A Minibinder on a Methionine-Rich Patch of Rubredoxin: Edits Tried in Turn

The target is a protein annotated as rubredoxin, from Thiotrichales, and the sequence used may be one domain of it. The binder is a minibinder of 79 residues. Structures and binding effects alike were computed, not measured; however plausible, they remain predictions.

Target sequence: MRQQEPCERVSELVRCFQHIYQTRMQDMPMVNPALSVDVIGFRTWQQRCVGILITPWFMNLIVLFEQPTEKVSLPHADEKYHYQFPSGHYEFLVCHEESLGLYHSCSLFSPMFDFNSQELAQQTAQHILTLLWQAPEKQIKPKDNEKKTLSRRELLRGKFSAGSS

Starting design: RRFRREEFEEILEDIFKRLDEDEDSEPAKELREAFSELFDEKDGGEPSPPEIVEVLLEHQGNFKNGPDMLQLLWQNYFQ

The starting design was modelled against a greasy patch of the target edged with charged and polar groups. In the binder's last helix, W74 sat among the target's F17, M25, M30, W57 and F58, the most buried-looking contact in the interface. One turn earlier, L70 rested on the target's P111, and Q71 lay against F58 and S110 while hydrogen bonding to N60 and S107. The same helix offered polar contacts at both ends: D68 formed a salt bridge with the target's R153, and Q75 a hydrogen bond with Y103. The binder's third helix covered the target's M28, P29, M30 and P111 with P50, V53 and L57, while the side chain of Q60 hydrogen bonded to the backbone of S110. At the edges, R18 lay against the target's D78, F78 met M28, and the backbone of Q79 hydrogen bonded to R24. Each candidate below changed one or two binder residues and was compared with the incumbent, the best design up to that point.

The first candidate carried P to V at position 47, in the loop before the third helix. P47 had no steady contact with the target. The edit is predicted to be severely damaging, and the incumbent stayed. The model could not place this binder with confidence, so its contacts cannot be read. Valine leaves a loop freer to move than proline does, which may have mattered, but nothing at the interface shows it.

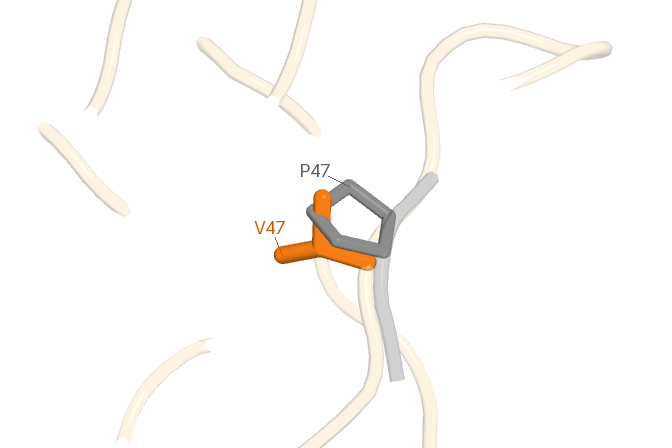
The binder's edit P to V at position 47, with the old side chain in gray and the new one in orange; no target residue (blue elsewhere) is close enough to be drawn. The close-ups each come from a single predicted structure, whose polar contacts are dashed; a bond that most other predictions lack is treated as absent in the text.

The next candidate combined two edits, D to S at position 68 and F to Y at position 78. D68 had held the salt bridge with the target's R153, and F78 had lain against M28. Predicted binding is far weaker, and the incumbent was kept. Again no trustworthy placement emerged. Serine has no charge to pair with R153, a likely part of the loss, but the two edits were not separated.

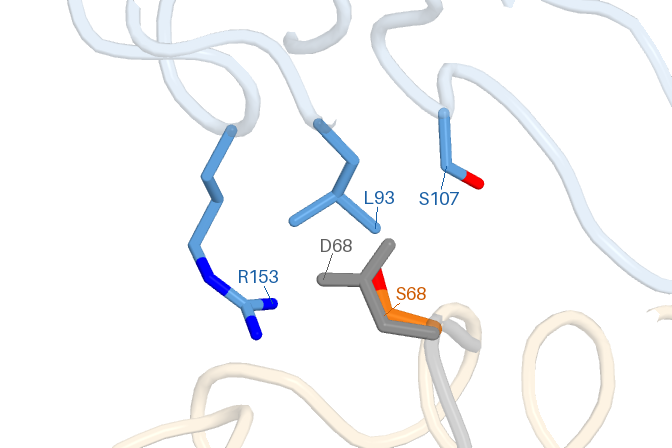
The binder's edit D to S at position 68, with the target's L93, S107 and R153.

A single edit followed, E to L at position 23, in a loop where E23 made no steady contact with the target. This one is predicted to be advantageous, by a clear margin, and it became the new incumbent. L23 did not touch the target either, and Q71 lost its hydrogen bond to S107 and its contact with S110. The contacts therefore do not explain the gain.

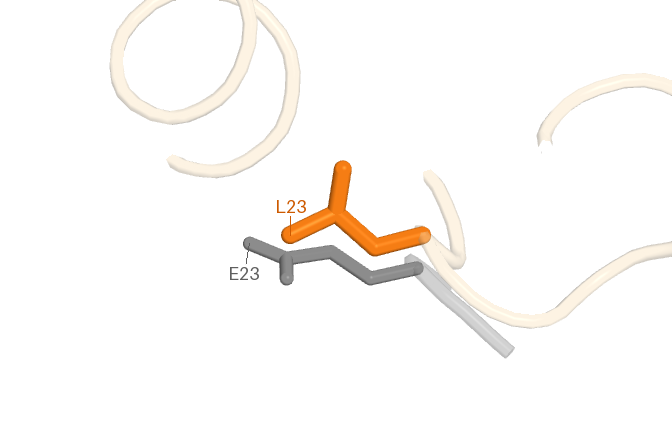
The binder's edit E to L at position 23; no target residue is close enough to be drawn.

Attention moved to the last helix with Q to N at position 75. In the incumbent, Q75 hydrogen bonded to the target's E97 and Y103. The edit is expected to hurt badly, and the incumbent stood. N75 only grazed C95 and E97, and W74 lost its contact with F58, although Q71 regained S107 and F58. Asparagine is one carbon shorter than glutamine, so it probably could not reach the same partners.

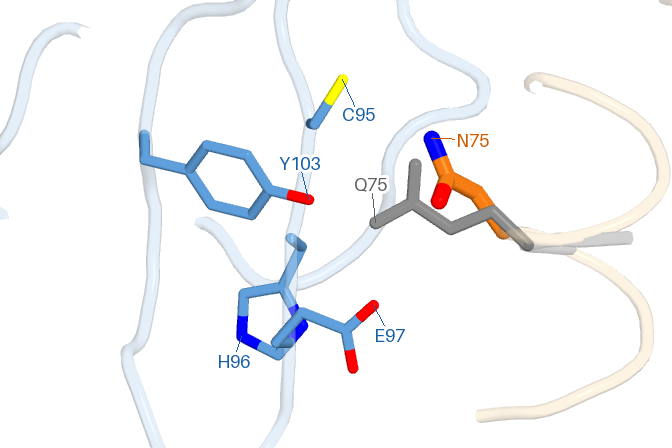
The binder's edit Q to N at position 75, with the target's C95, H96, E97 and Y103.

One turn back, L to F was tried at position 70, where L70 rested on the target's M30 and P111. Predicted binding is much weaker, so the edit was not carried forward. F70 kept M30 but lost P111. New hydrogen bonds from R18 to the backbone of the target's A77, and from Q71 to S107, did not compensate. The larger, flat ring probably fits this spot less well than leucine.

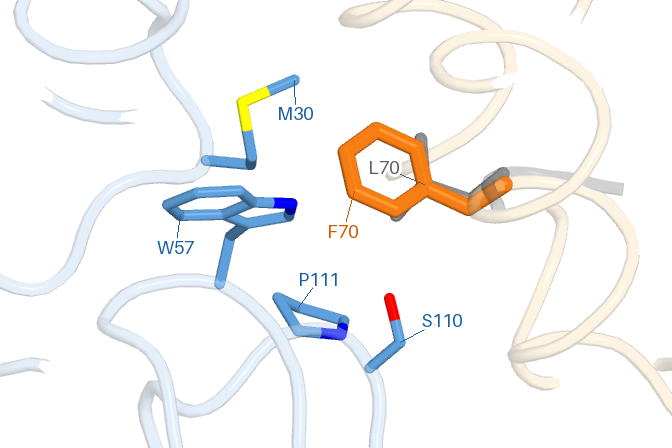
The binder's edit L to F at position 70, with the target's M30, W57, S110 and P111.

At the binder's last residue, the edit was Q to I at position 79. Q79 had made only slight contact with the target's R24 in the incumbent. Here the change is expected to help, plainly if not dramatically, and the candidate became the incumbent. I79 lay firmly against R24. The likely reason is that isoleucine offers a greasy surface to the carbon chain of the arginine.

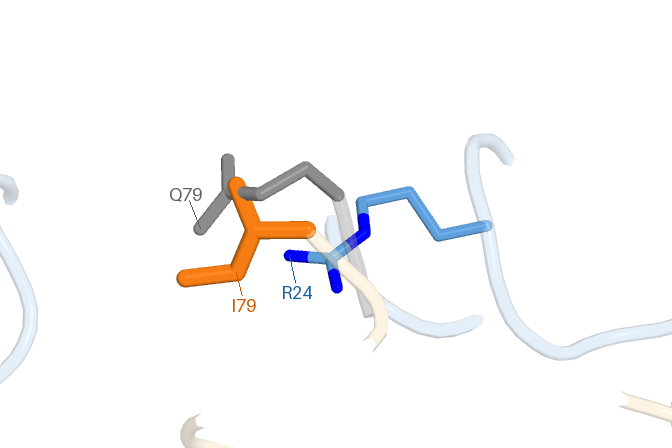
The binder's edit Q to I at position 79, with the target's R24.

With I79 in place, L to F at position 70 was tested again. L70 now touched M30 alone. The new background made no difference to the verdict: the edit is predicted to be strongly damaging, and the incumbent remained. This time F70 lost M30 and merely brushed S110, which again suggests that the ring is a poor fit here.

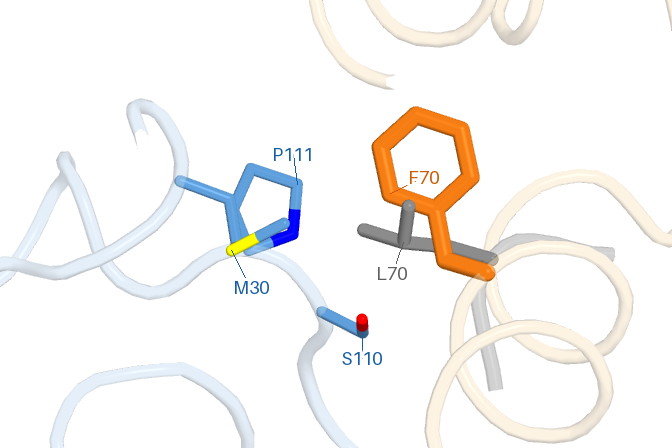
The binder's edit L to F at position 70, with the target's M30, S110 and P111.

A paired candidate came next: P to V at position 47, seen before on its own, and E to K at position 54. P47 still had no steady contact, while E54, in the third helix, lay against the target's P29. Predicted binding is stronger, by a clear step, and both edits were carried forward. V47 remained out of contact and K54 still rested on P29, so the contacts do not account for the gain. Nor can it be assigned to either edit, since the pair was tested only together.

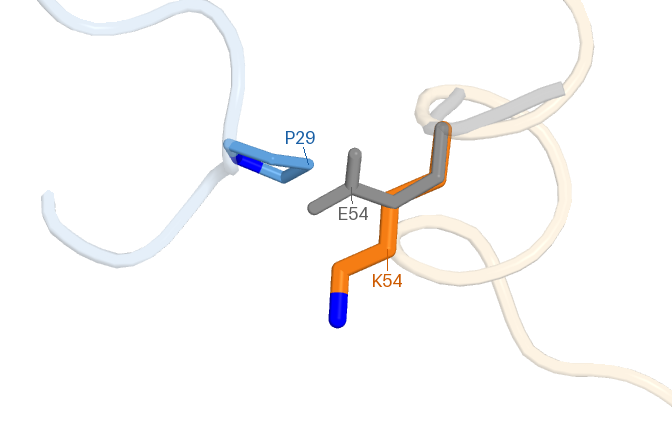
The binder's edit E to K at position 54, with the target's P29.

Two edits already tried singly were then joined, L to F at position 70 and Q to N at position 75. L70 touched M30, and Q75 hydrogen bonded to E97 and Y103. Together they are predicted to be very damaging, and the incumbent held. F70 did reach M25, M30 and W57, but N75 only skimmed the target's P75, V94 and C95, and the third helix shifted its contacts, with P49, P50 and K54 losing theirs. Extra aromatic contact apparently did not make up for the missing hydrogen bonds.

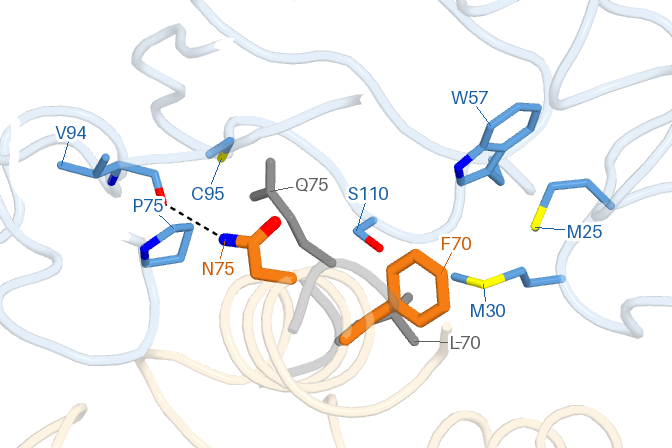
The binder's edits Q to N at position 75 and L to F at position 70, with the target's M25, M30, W57, P75, V94, C95 and S110.

Another candidate restored the original residue at the end of the chain, I to Q at position 79. I79 had been lying against the target's R24. The reversal is expected to hurt, and by a large margin, so isoleucine stayed. The model gave no reliable placement for the glutamine version. Losing the greasy contact with R24 is a plausible cause, in keeping with the earlier gain.

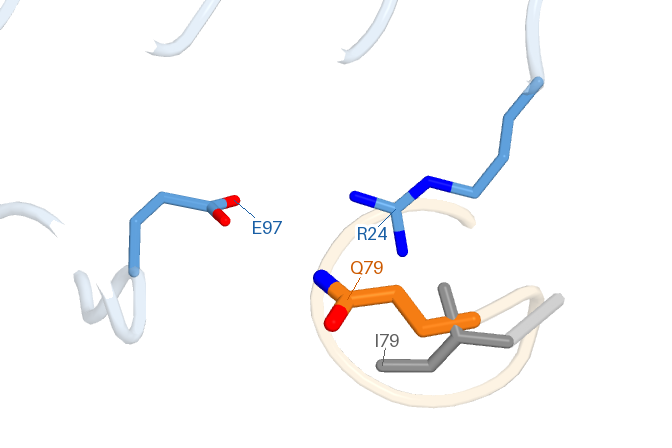
The binder's edit I to Q at position 79, with the target's R24 and E97.

L to F at position 70 then came up alone on the current incumbent, in which L70 rested on M30. Predicted binding is again far weaker, and the edit was dropped. F70 kept M30, and D68 gained a hydrogen bond to S107, but R18 lost its salt bridge with the target's E79 and W74 lost M30. The bulkier ring may have disturbed its neighbors.

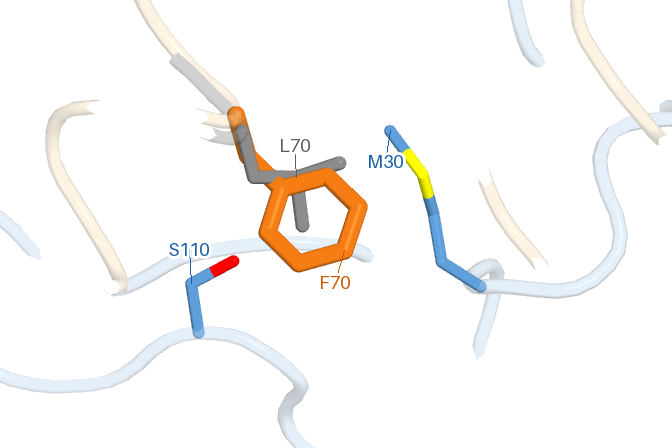
The binder's edit L to F at position 70, with the target's M30 and S110.

The same edit next appeared with K to E at position 29. K29, in the second helix, had no steady contact with the target, and L70 still sat on M30. The pair is predicted to be highly damaging, and the incumbent was unchanged. E29 touched nothing on the target, F70 stayed on M30, and the salt bridge between R18 and E79 was lost. Since phenylalanine alone had already fared as badly, the share due to E29 cannot be told.

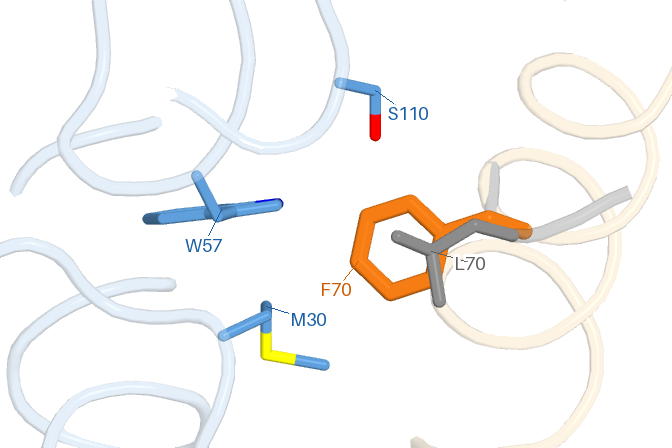
The binder's edit L to F at position 70, with the target's M30, W57 and S110.

At the start of the last helix, the edit was P to I at position 67. P67 made only light contact with the target's S107 and S110. Isoleucine is expected to hurt severely here, and proline was retained. The binder settled in a different pose, with I67 against I20 and R24. A greasy side chain probably suits the neighborhood of two polar serines poorly.

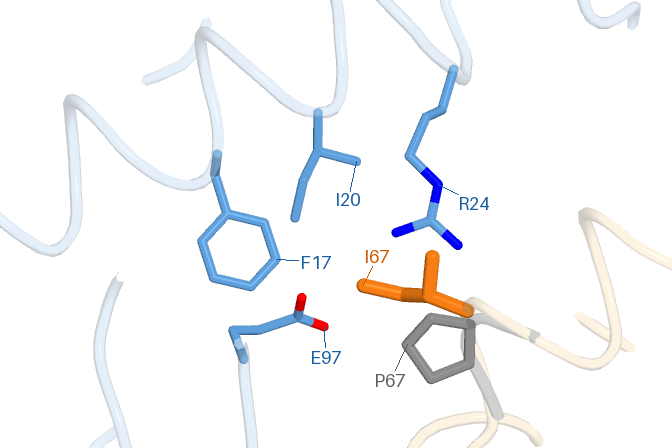
The binder's edit P to I at position 67, with the target's F17, I20, R24 and E97.

Q to N at position 75 was also tried alone on this incumbent, where Q75 hydrogen bonded to E97 and Y103. The shorter residue was not tolerated: predicted binding is much weaker, and the incumbent persisted. N75 just grazed C95 and Y103, and the salt bridge between R18 and E79 disappeared, while the backbone of P67 gained a hydrogen bond to S110. Short reach remains the simplest explanation.

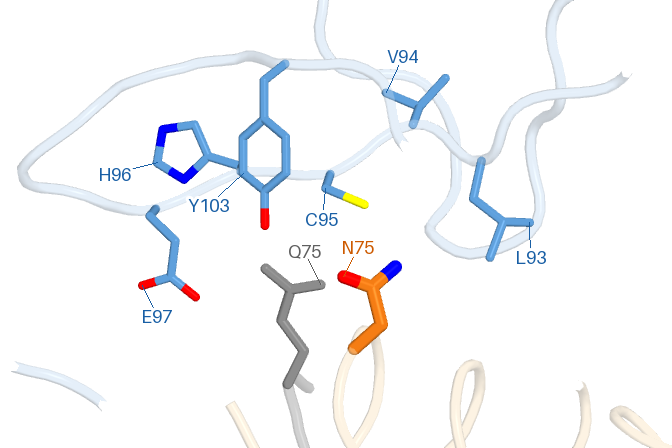
The binder's edit Q to N at position 75, with the target's L93, V94, C95, H96, E97 and Y103.

The last candidate returned to the head of that helix with P to Y at position 67, where P67 lightly touched S107 and S110. The edit is predicted to be greatly damaging, and the incumbent stood. Y67 did lie against S110, but R18 lost E79 and W74 lost M30. A large side chain here may have cost more contact elsewhere than it added.

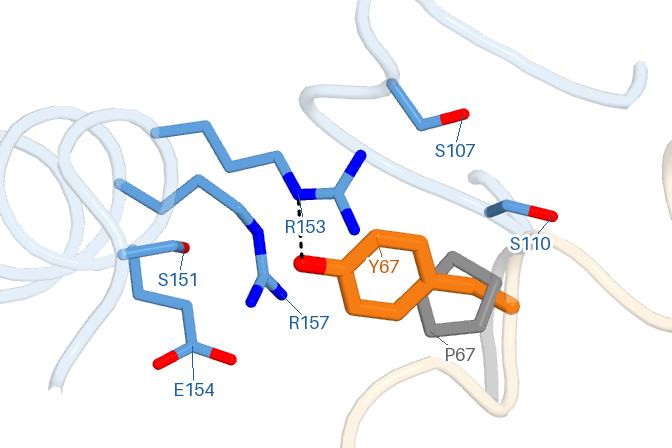
The binder's edit P to Y at position 67, with the target's S107, S110, S151, R153, E154 and R157.

The overall best was therefore the candidate that added V47 and K54 to L23 and I79, and its predicted binding is far stronger than that of the starting design.

Final design: RRFRREEFEEILEDIFKRLDEDLDSEPAKELREAFSELFDEKDGGEVSPPEIVKVLLEHQGNFKNGPDMLQLLWQNYFI

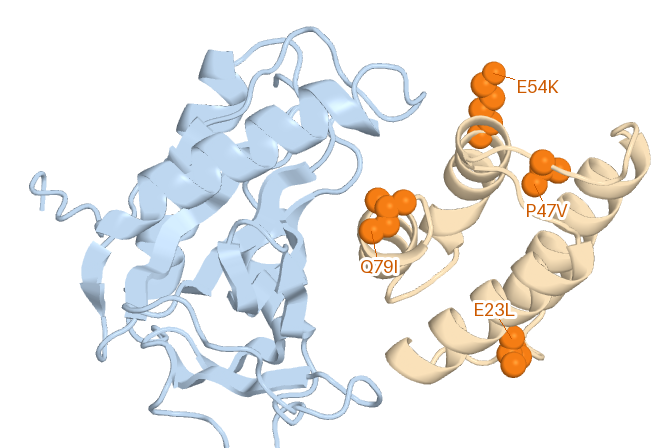
The whole final complex, with the target in pale blue, the binder in pale orange, and the side chains that differ from the start as orange spheres.

The predictions favor a binder that fills this target's greasy patch and secures its polar rim. At the center, W74 covers F17, M25, M30, W57 and F58; it was never varied, so its importance is inferred from its contacts. Beside it, position 70 favors leucine, since phenylalanine was strongly disfavored in every setting, even when it kept or gained contacts. P49, P50, V53 and L57 supply compact, greasy cover for M28, P29, M30 and P111.

Around the rim, position 75 favors a side chain with glutamine's reach to E97 and Y103, and asparagine failed in the model each time. An acid at position 68 matches the positive charge of R153, though its replacement was tested only alongside a change at F78. R18 and D20 pair with E79 and K80, Q60 and Q71 hydrogen bond to S110 and N60, and N65 hydrogen bonds to R153. Position 79 favors isoleucine against R24, supported by edits in both directions.

Proline is preferred at position 67 over both isoleucine and tyrosine. Leucine at position 23 is favored for reasons the contacts do not show. Valine at position 47 did badly alone in the starting design but well beside K54 in a later one, so those two are best treated as a pair. What the predictions advise against is shortening a side chain that holds a polar partner, or adding bulk where the fit is already close.